A binder at this site on ribosome-binding factor A from Eubacteriaceae faces a mixed chemical problem. The target presents nonpolar side chains on its strands and a neighbouring helix, with lysines and aspartates close by. Covering the nonpolar surface is generally favorable, but stripping water from a charged group is costly unless the binder supplies a partner for it.

All structures and binding outcomes here are computed predictions, and none comes from an assay.

Target sequence: MAKNRINKINETIKQELSSLIRKNIKDPRLTELISVMKVDTTGDLRYAKVYISIFDTDEKKAQAIDILNKAAGFLRKNVGKTLKTHYTPELIFVLDDSIEYGAHIDEVIRKLHKDSQE

Starting nanobody (VHH) sequence: EVQLVESGGGLVQPGGSLRLSCAASGFILRLYGMSWVRQAPGKGLEWVATIYGDKGVTDYVDSVKGRFTISRDNAKKSLYLQMNSLRAEDTAVYYCARVGSSPDPFSLRGQGTLVTVSS

The predicted pose of the binder on its target:
Amino acid sequence: MAKNRINKINETIKQELSSLIRKNIKDPRLTELISVMKVDTTGDLRYAKVYISIFDTDEKKAQAIDILNKAAGFLRKNVGKTLKTHYTPELIFVLDDSIEYGAHIDEVIRKLHKDSQE
Amino acid sequence: EVQLVESGGGLVQPGGSLRLSCAASGFILRLYGMSWVRQAPGKGLEWVATIYGDKGVTDYVDSVKGRFTISRDNAKKSLYLQMNSLRAEDTAVYYCARVGSSPDPFSLRGQGTLVTVSS
């Protein structure tokens, strides 16, 4: 599989999922501190591994992953509308505790300071 | 504290089998991607296999497809690698790793277990 094609698919899925999770899944247990960090689609396009960063307790992280997995069919359907491939990858949500988790926390802190400007 | 401890390595003849185990602690295993990686003498790390998601989706490097099987038991907090039809080129230290999205996705791994395939 061409590296450029897979990268474009990954970025499309990442952008669409970030929007759909924020706007279309109305579950109060999904907090603002849930971020899509990376998408890694298999070369055969069967699966997309979606790395999720969650700043919360282990129990709430498990709950959020369970909610996302229950919504996976809805999310996959909507991503497929944008993806323009013969087959839309099945979405597999996993936790991520990479270095980029710290960058997410810094961004959230910046947003809080901006929202509280006089 | 997150800990990963590999075991099950040893000396085996070509064509033989081994089963590696990894005891995991300090995290909820089912929520993360888990991999086996290996390092042959004088070489860098090579990804071997990954299992992820609640359904246990697996992926393998081409050179081991059909010979190796990754599995896990979430209740026992254990990851396994069943290695069949072993070849000399499979000789390496095998590590269990919890996978992240960073540039060094295998930085969280155990001490390794040595597998030697030799006649």
């Amino acid at each position: 599989m061409a590296k450029n094609r897979i990268n474009k698919i990954n970025e499309t899925i990442k952008q669409e999922l970030s929007s759909l999770i924020r706007k279309n899944i109305k579950d109060p247990r999904l907090t603002e501190l849930i971020s899509v960090m990376k998408v890694d689609t298999t070369g055969d396009l069967r699966y997309a591994k979606v790395y999720i960063s969650i700043f919360d307790t282990d129990e709430k992280k498990a709950q959020a992953i369970d909610i996302l997995n229950k919504a996976a069919g809805f999310l996959r359907k909507n991503v497929g509308k944008t993806l323009k491939t013969h087959y839309t990858p099945e979405l597999i949500f996993v936790l991520d505790d990479s270095i980029e988790y710290g960058a997410h926390i810094d961004e959230v802190i910046r947003k809080l300071h901006k929202d509280s400007q006089e | 504290e997150v800990q990963l401890v590999e075991s099950g390595g040893g000396l085996v003849q070509p064509g033989g089998s081994l089963r590696l185990s990894c005891a995991a602690s300090g995290f909820i295993l089912r929520l993360y991607g888990m991999s086996w990686v290996r390092q042959a003498p004088g070489k860098g790390l090579e990804w071997v296999a990954t299992i992820y998601g609640d359904k246990g989706v697996t992926d393998y490097v081409d050179s081991v497809k059909g010979r190796f099987t990754i599995s896990r038991d979430n209740a026992k907090k254990s990851l396994y690698l069943q290695m069949n039809s072993l070849r000399a080129e499979d000789t390496a230290v095998y590590y269990c790793a919890r996978v992240g999205s960073s540039p060094d996705p295998f930085s969280l791994r155990g001490q390794g277990t040595l597998v030697t395939v030799s006649s």

Residues are numbered sequentially along each chain, without an antibody numbering scheme. Each design is made from and compared with the best one so far, called the parent sequence.

## Position 30

What happens when R30E reverses a charge in the binder's CDR1?

The design ranks worse and is set aside. Binder Arg30 forms a salt bridge with Asp66 on a target helix, whereas the glutamate variant cannot be placed reliably on the target. The likely explanation is that an attraction has become a repulsion between two carboxylates.

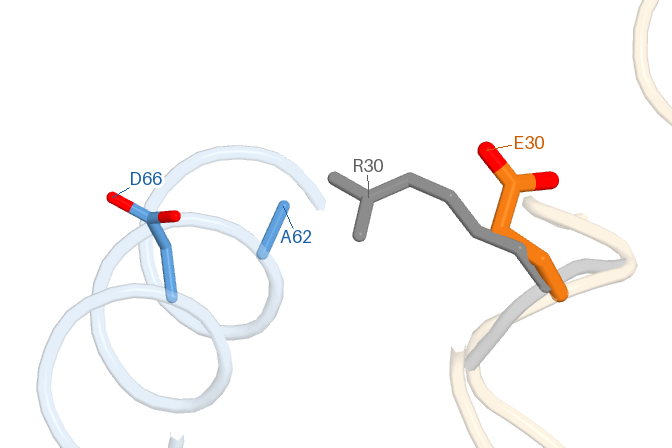
R30E is shown near target Ala62 and Asp66, with the old side chain in gray, the new one in orange and target residues in blue. Each close-up shows one of several predicted models, with close polar atoms joined by dashes; the text goes by what most predictions agree on, which may be fewer bonds.

## Position 102, aspartate

How does an added negative charge in CDR3, S102D, affect the prediction?

The ranking is about the same, so the parent sequence stays. Binder Ser102 only grazes target Ser98, while Asp102 makes a backbone hydrogen bond to it. That bond brings no evident net benefit.

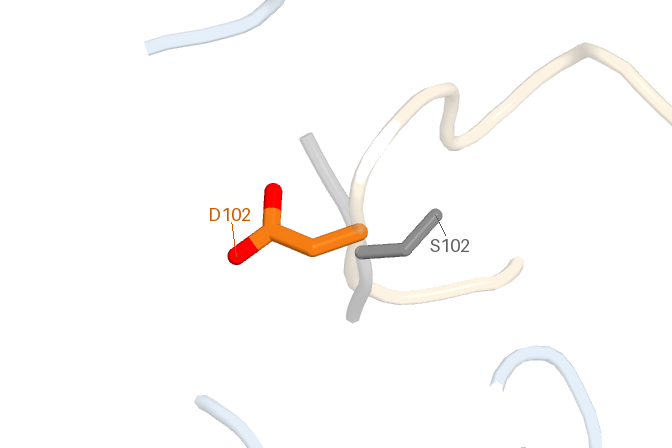
S102D is shown with the old binder laid onto the new pose and no target residue close enough to draw.

## Position 102, glycine

What if S102G removes that side chain altogether?

The substitution is predicted to boost binding and enters the parent sequence. Serine's faint contact with target Ser98 gives way to an equally faint one between glycine and target Glu100, so contacts do not explain the gain. Glycine allows backbone angles that other residues disfavor, which may help CDR3 settle.

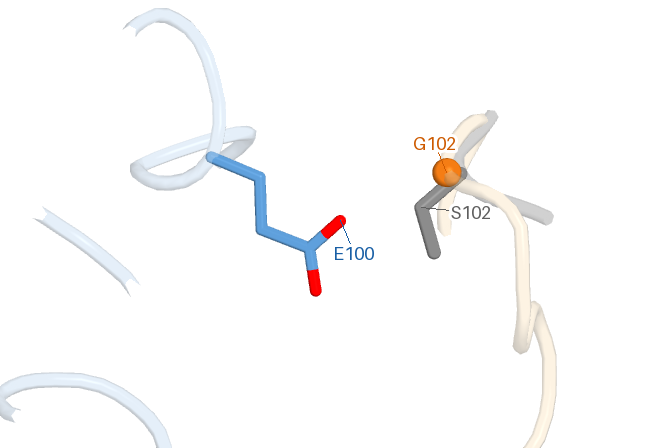
S102G appears beside target Glu100, with the old binder laid onto the new pose.

## Positions 31 and 32

How does CDR1 respond to two more polar side chains, L31T and Y32R?

This design is inferior by the score, and neither substitution is kept. Like the leucine it replaces, binder Thr31 rests against target Ala62, Ile65 and Leu95 and shares a backbone-to-backbone hydrogen bond with Leu95. Binder Arg32 still meets target Leu95, but exchanges tyrosine's packing and hydrogen bond with target Asp97 for a salt bridge. Poorer nonpolar coverage may be the cost, although the two effects cannot be separated.

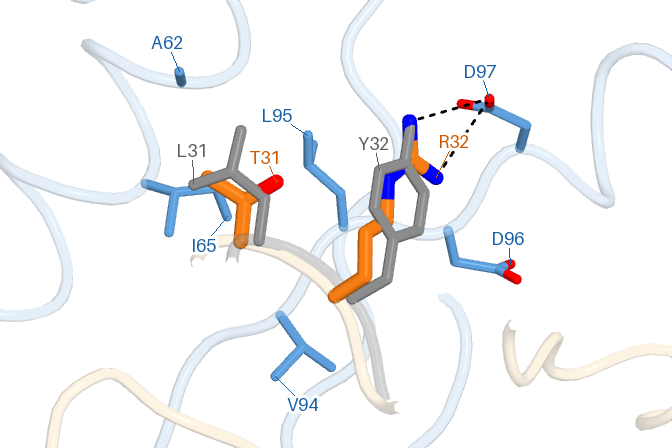
L31T and Y32R are shown with target Ala62, Ile65 and Val94 through Asp97.

## Positions 53 and 101

What follows from enlarging two small residues, with G53Y in CDR2 and S101R in CDR3?

The result is expected to be a much weaker binder and is dropped. In the parent sequence, Gly53 lightly touches target Ile92 and Val94, while Ser101 fits against target Lys38 and Tyr51 and hydrogen bonds to Asp96. The variant has no dependable modelled pose. Crowding at either position is plausible, but this pair cannot show which matters.

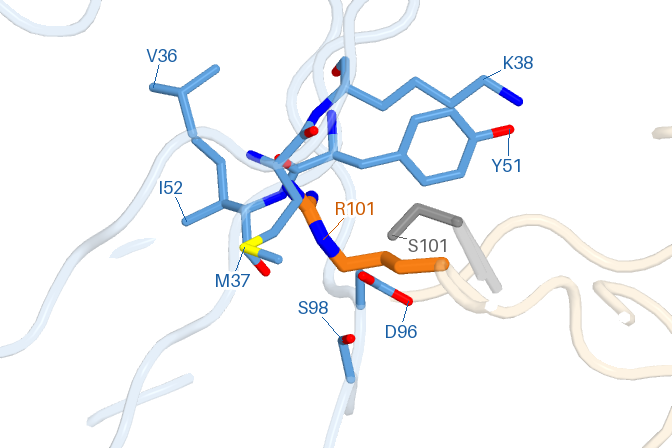
S101R is shown near target Met37, Lys38, Tyr51, Asp96 and Ser98, with the variant laid onto the earlier design's pose.

## Positions 28 and 107

What is the effect of combining I28F in CDR1 with S107D in CDR3?

The pair ranks far worse, leaving the parent sequence unchanged. Binder Ile28 just brushes target Asp58 and Ala62, and binder Ser107 has no consistent contact. The variant's placement is uncertain, and these sparse contacts do not account for so large a loss.

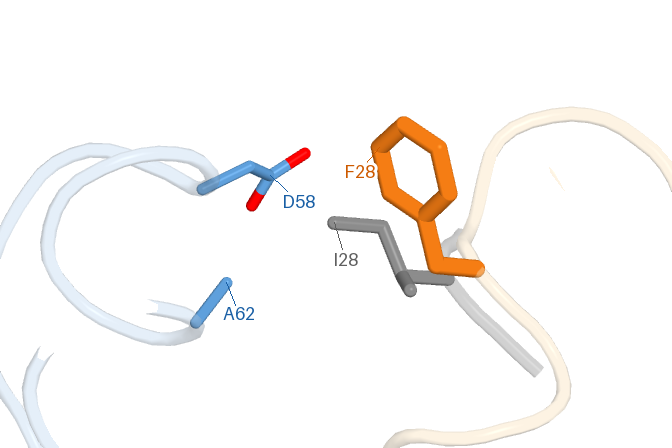
I28F is drawn with target Asp58 and Ala62, with the variant laid onto the earlier design's pose.

## Positions 100 and 108

How does the binder fare with G100S and L108Q, both in CDR3?

It is superior by the score, and both substitutions are carried forward. Binder Gly100 skims target Asp96, whereas Ser100 lightly touches target Tyr51, Asp96, Asp97 and Ser98. Binder Leu108 has no steady partner, but Gln108 just reaches target Asp97. Neutral polar groups may suit this acidic loop, though the contacts are slight and neither substitution can be credited alone.

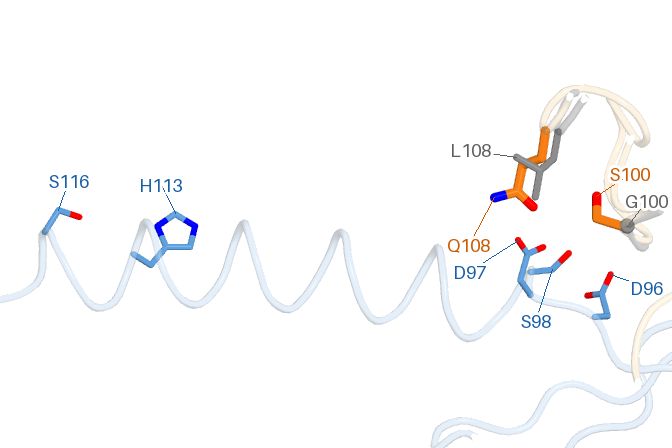
G100S and L108Q are shown with target Asp96, Asp97, Ser98, His113 and Ser116.

## Position 53

What does G53F, an aromatic substitution in CDR2, do on its own?

It is predicted to diminish binding greatly, so glycine stays. Binder Gly53 lies in light contact with target Ile92, Phe93 and Val94, and the new ring makes only glancing contacts with target Ile65, Asn69, Phe93 and Val94. Binder Tyr52 loses its packing on target Ile92 and Val94, although binder Val57 picks up Ile92 and binder Asp54 moves clear of target Asp66. Bulk here probably displaces the loop, which would also fit the design containing G53Y.

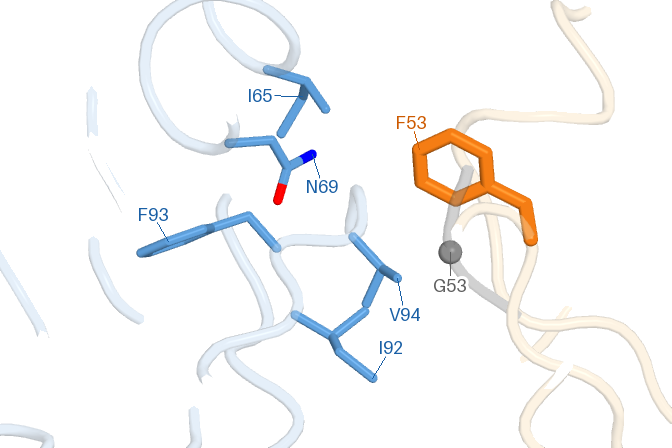
G53F is shown among target Ile65, Asn69, Ile92, Phe93 and Val94.

## Position 27

Where does a design with F27P in CDR1 rank?

It ranks worse and is not retained. Binder Phe27 has no lasting target contact, while Pro27 sits against target Asp58 and binder Gln108 gains a hydrogen bond to target Asp97. These additions do not explain the decline. Phenylalanine here often supports the fold of CDR1, so proline may alter the loop's shape.

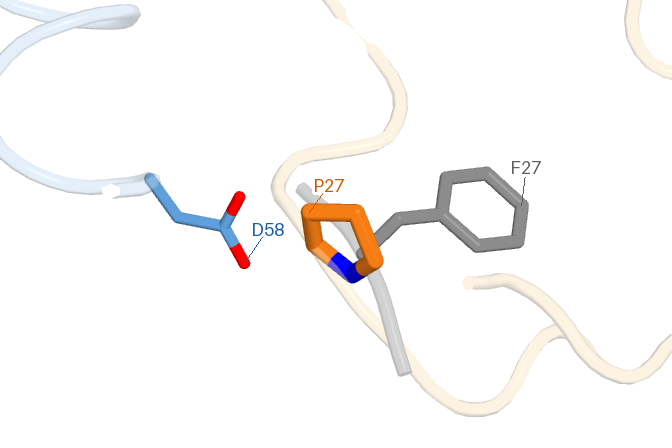
F27P is drawn beside target Asp58.

## Position 101, glycine

What comes of trimming a CDR3 side chain with S101G?

A weaker binder is expected, and serine is kept. Gly101 preserves the backbone hydrogen bond to target Asp96, but lacks serine's additional bond to that residue and its packing against target Lys38 and Tyr51. Binder Tyr32 gains a hydrogen bond to target Asp97, apparently too little to replace what the small hydroxyl side chain provides.

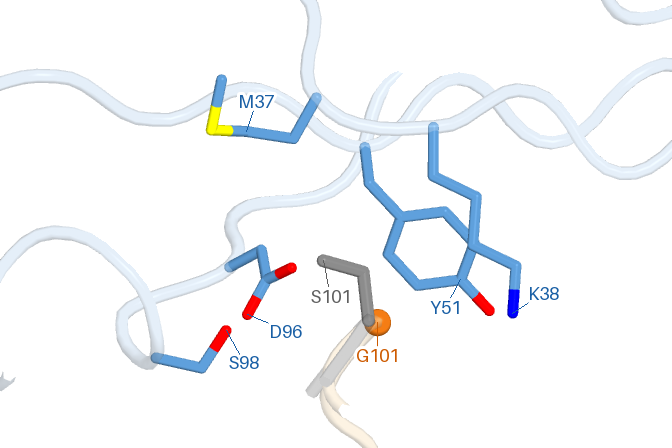
S101G is shown with target Met37, Lys38, Tyr51, Asp96 and Ser98.

## Position 29

Does L29S in CDR1 shift the prediction either way?

Predicted binding is essentially unchanged, and the parent sequence keeps leucine. Neither side chain holds a regular contact with the target. Elsewhere, binder Val57 replaces binder Tyr52 against target Ile92, and binder Asp54 loses its hydrogen bond to target Asn69, with no clear net effect.

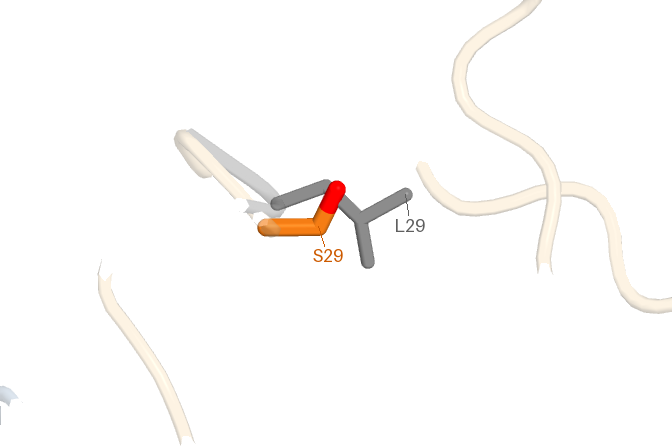
L29S is shown with no target residue near enough to draw.

## Position 52

What happens when Y52V exchanges a CDR2 ring for a branched side chain?

The design is inferior by the score, so Tyr52 remains. Valine meets the same target residues, Lys49, Ile92 and Val94, and binder Val57 gains contact with Ile92. The list of partners therefore does not explain the loss. Tyrosine's broad ring may cover these strand residues more fully than valine can.

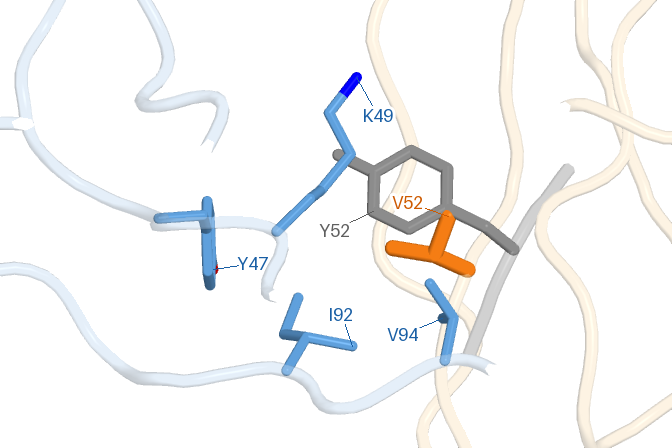
Y52V appears with target Tyr47, Lys49, Ile92 and Val94.

## Position 32, tryptophan

How does a larger ring in CDR1, Y32W, compare?

It ranks better and joins the parent sequence. Binder Tyr32 leans on target Leu95, while Trp32 extends across Leu95, Asp96 and Asp97. The wider coverage may help in this setting, but it comes with trade-offs: binder Ile28 loses its packing on target Asp58, and binder Asp54 its hydrogen bond to target Asn69.

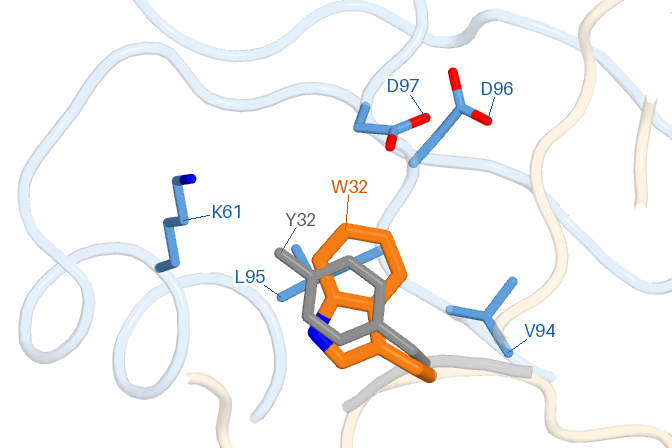
Y32W is shown with target Lys61 and Val94 through Asp97.

## Position 101, tyrosine

What results when S101Y places a ring in CDR3?

Predicted binding diminishes sharply, and the design is discarded. Tyr101 lies against target Lys38 and Asp96 and keeps the backbone hydrogen bond, but loses serine's other bond to Asp96 and its contact with target Tyr51. Binder Val99 also loses its packing on Tyr51. New hydrogen bonds from binder Asp54 to target Asn69 and binder Ser100 to target Asp97 do not compensate. Taken with the glycine and arginine variants, this suggests a tight space suited to a small hydrogen-bonding side chain.

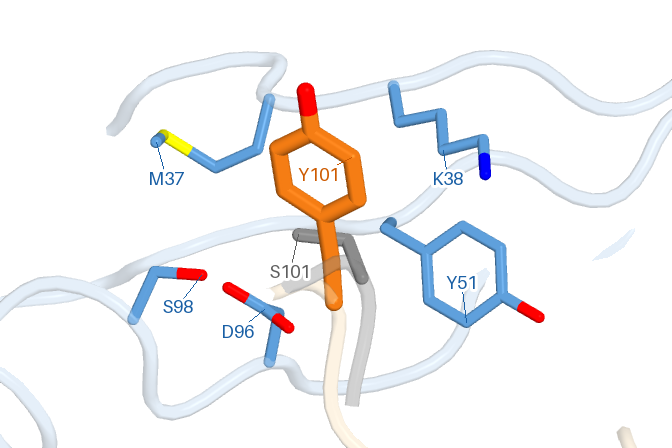
S101Y is drawn among target Met37, Lys38, Tyr51, Asp96 and Ser98.

## Position 99

What does V99E do by replacing a nonpolar CDR3 residue with an acid?

This design is expected to be a stronger binder and becomes the parent sequence. Binder Val99 simply rests on target Tyr51. Glu99 hydrogen bonds to that tyrosine and forms a salt bridge with target Lys49. These neighbours on one strand offer a donor and a positive charge, which probably repay the cost of partly desolvating the carboxylate.

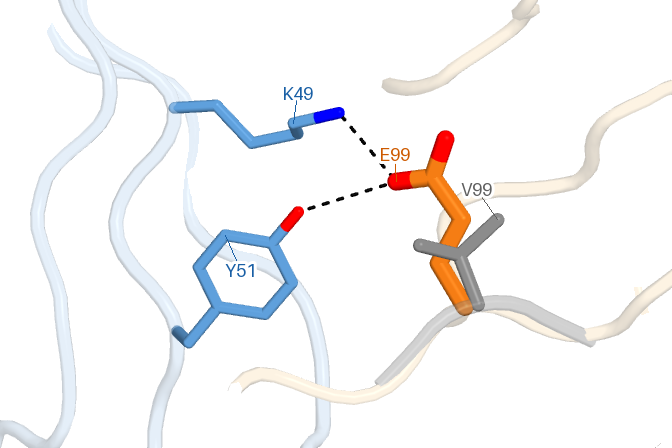
V99E is shown with target Lys49 and Tyr51.

## Position 32, tyrosine

With binder Glu99 in place, what is the effect of the reversal W32Y?

The two designs rank about level, so Trp32 stays. Tyrosine keeps the contact with target Leu95 and gives up tryptophan's packing on Asp96 and Asp97. Tryptophan's earlier advantage may therefore depend on the surrounding sequence, or be less secure than one comparison suggests.

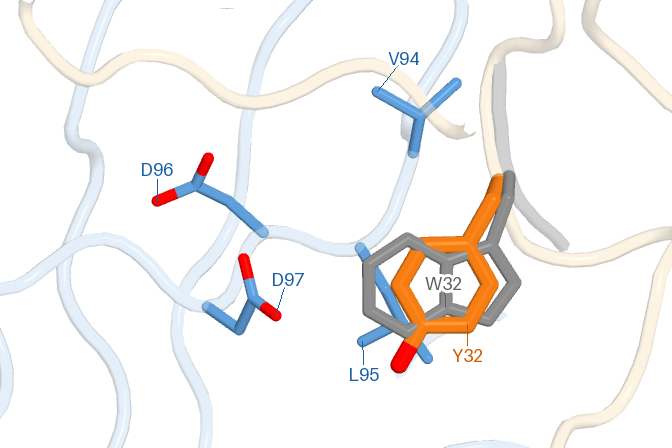
W32Y appears beside target Val94, Leu95, Asp96 and Asp97.

## The resulting interface

The best design overall carries Y32W, V99E, G100S, S102G and L108Q. It ranks far better than the starting sequence, and its interface is predicted with confidence.

Its sequence: EVQLVESGGGLVQPGGSLRLSCAASGFILRLWGMSWVRQAPGKGLEWVATIYGDKGVTDYVDSVKGRFTISRDNAKKSLYLQMNSLRAEDTAVYYCARESSGPDPFSQRGQGTLVTVSS

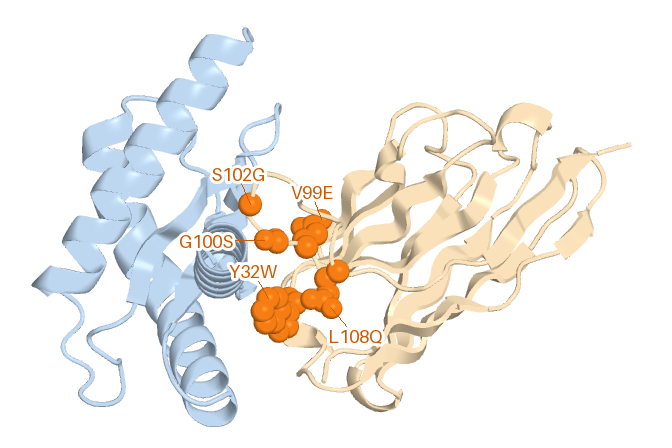
The whole final complex is shown with the target in pale blue, the binder in pale orange and the side chains that differ from the start as orange spheres.

The predictions favor a binder that covers the target's nonpolar surface with substantial side chains. Binder Leu31 sits on target Ala62, Ile65 and Leu95, and an aromatic residue at binder position 32, either tryptophan or tyrosine, also covers Leu95. Binder Tyr52 spans target Lys49, Ile92 and Val94, with binder Val57 nearby on target Tyr47 and Ile92.

Around this patch they favor matched charges: binder Arg30 with target Asp66, binder Glu99 with target Lys49, and binder Arg98, which is never varied, with target Asp97. Small polar residues suit the target's acidic loop, where binder Ser101 bonds to Asp96 and the adjacent Ser98, and binder Ser100 to Asp97. Glycine is the preferred residue of those tried at binder position 102.

The predictions disfavor bulk at binder positions 53 and 101 especially strongly. They also argue against an acid at 30, proline at 27, valine at 52 and glycine at 101, and against the pairs L31T with Y32R and I28F with S107D.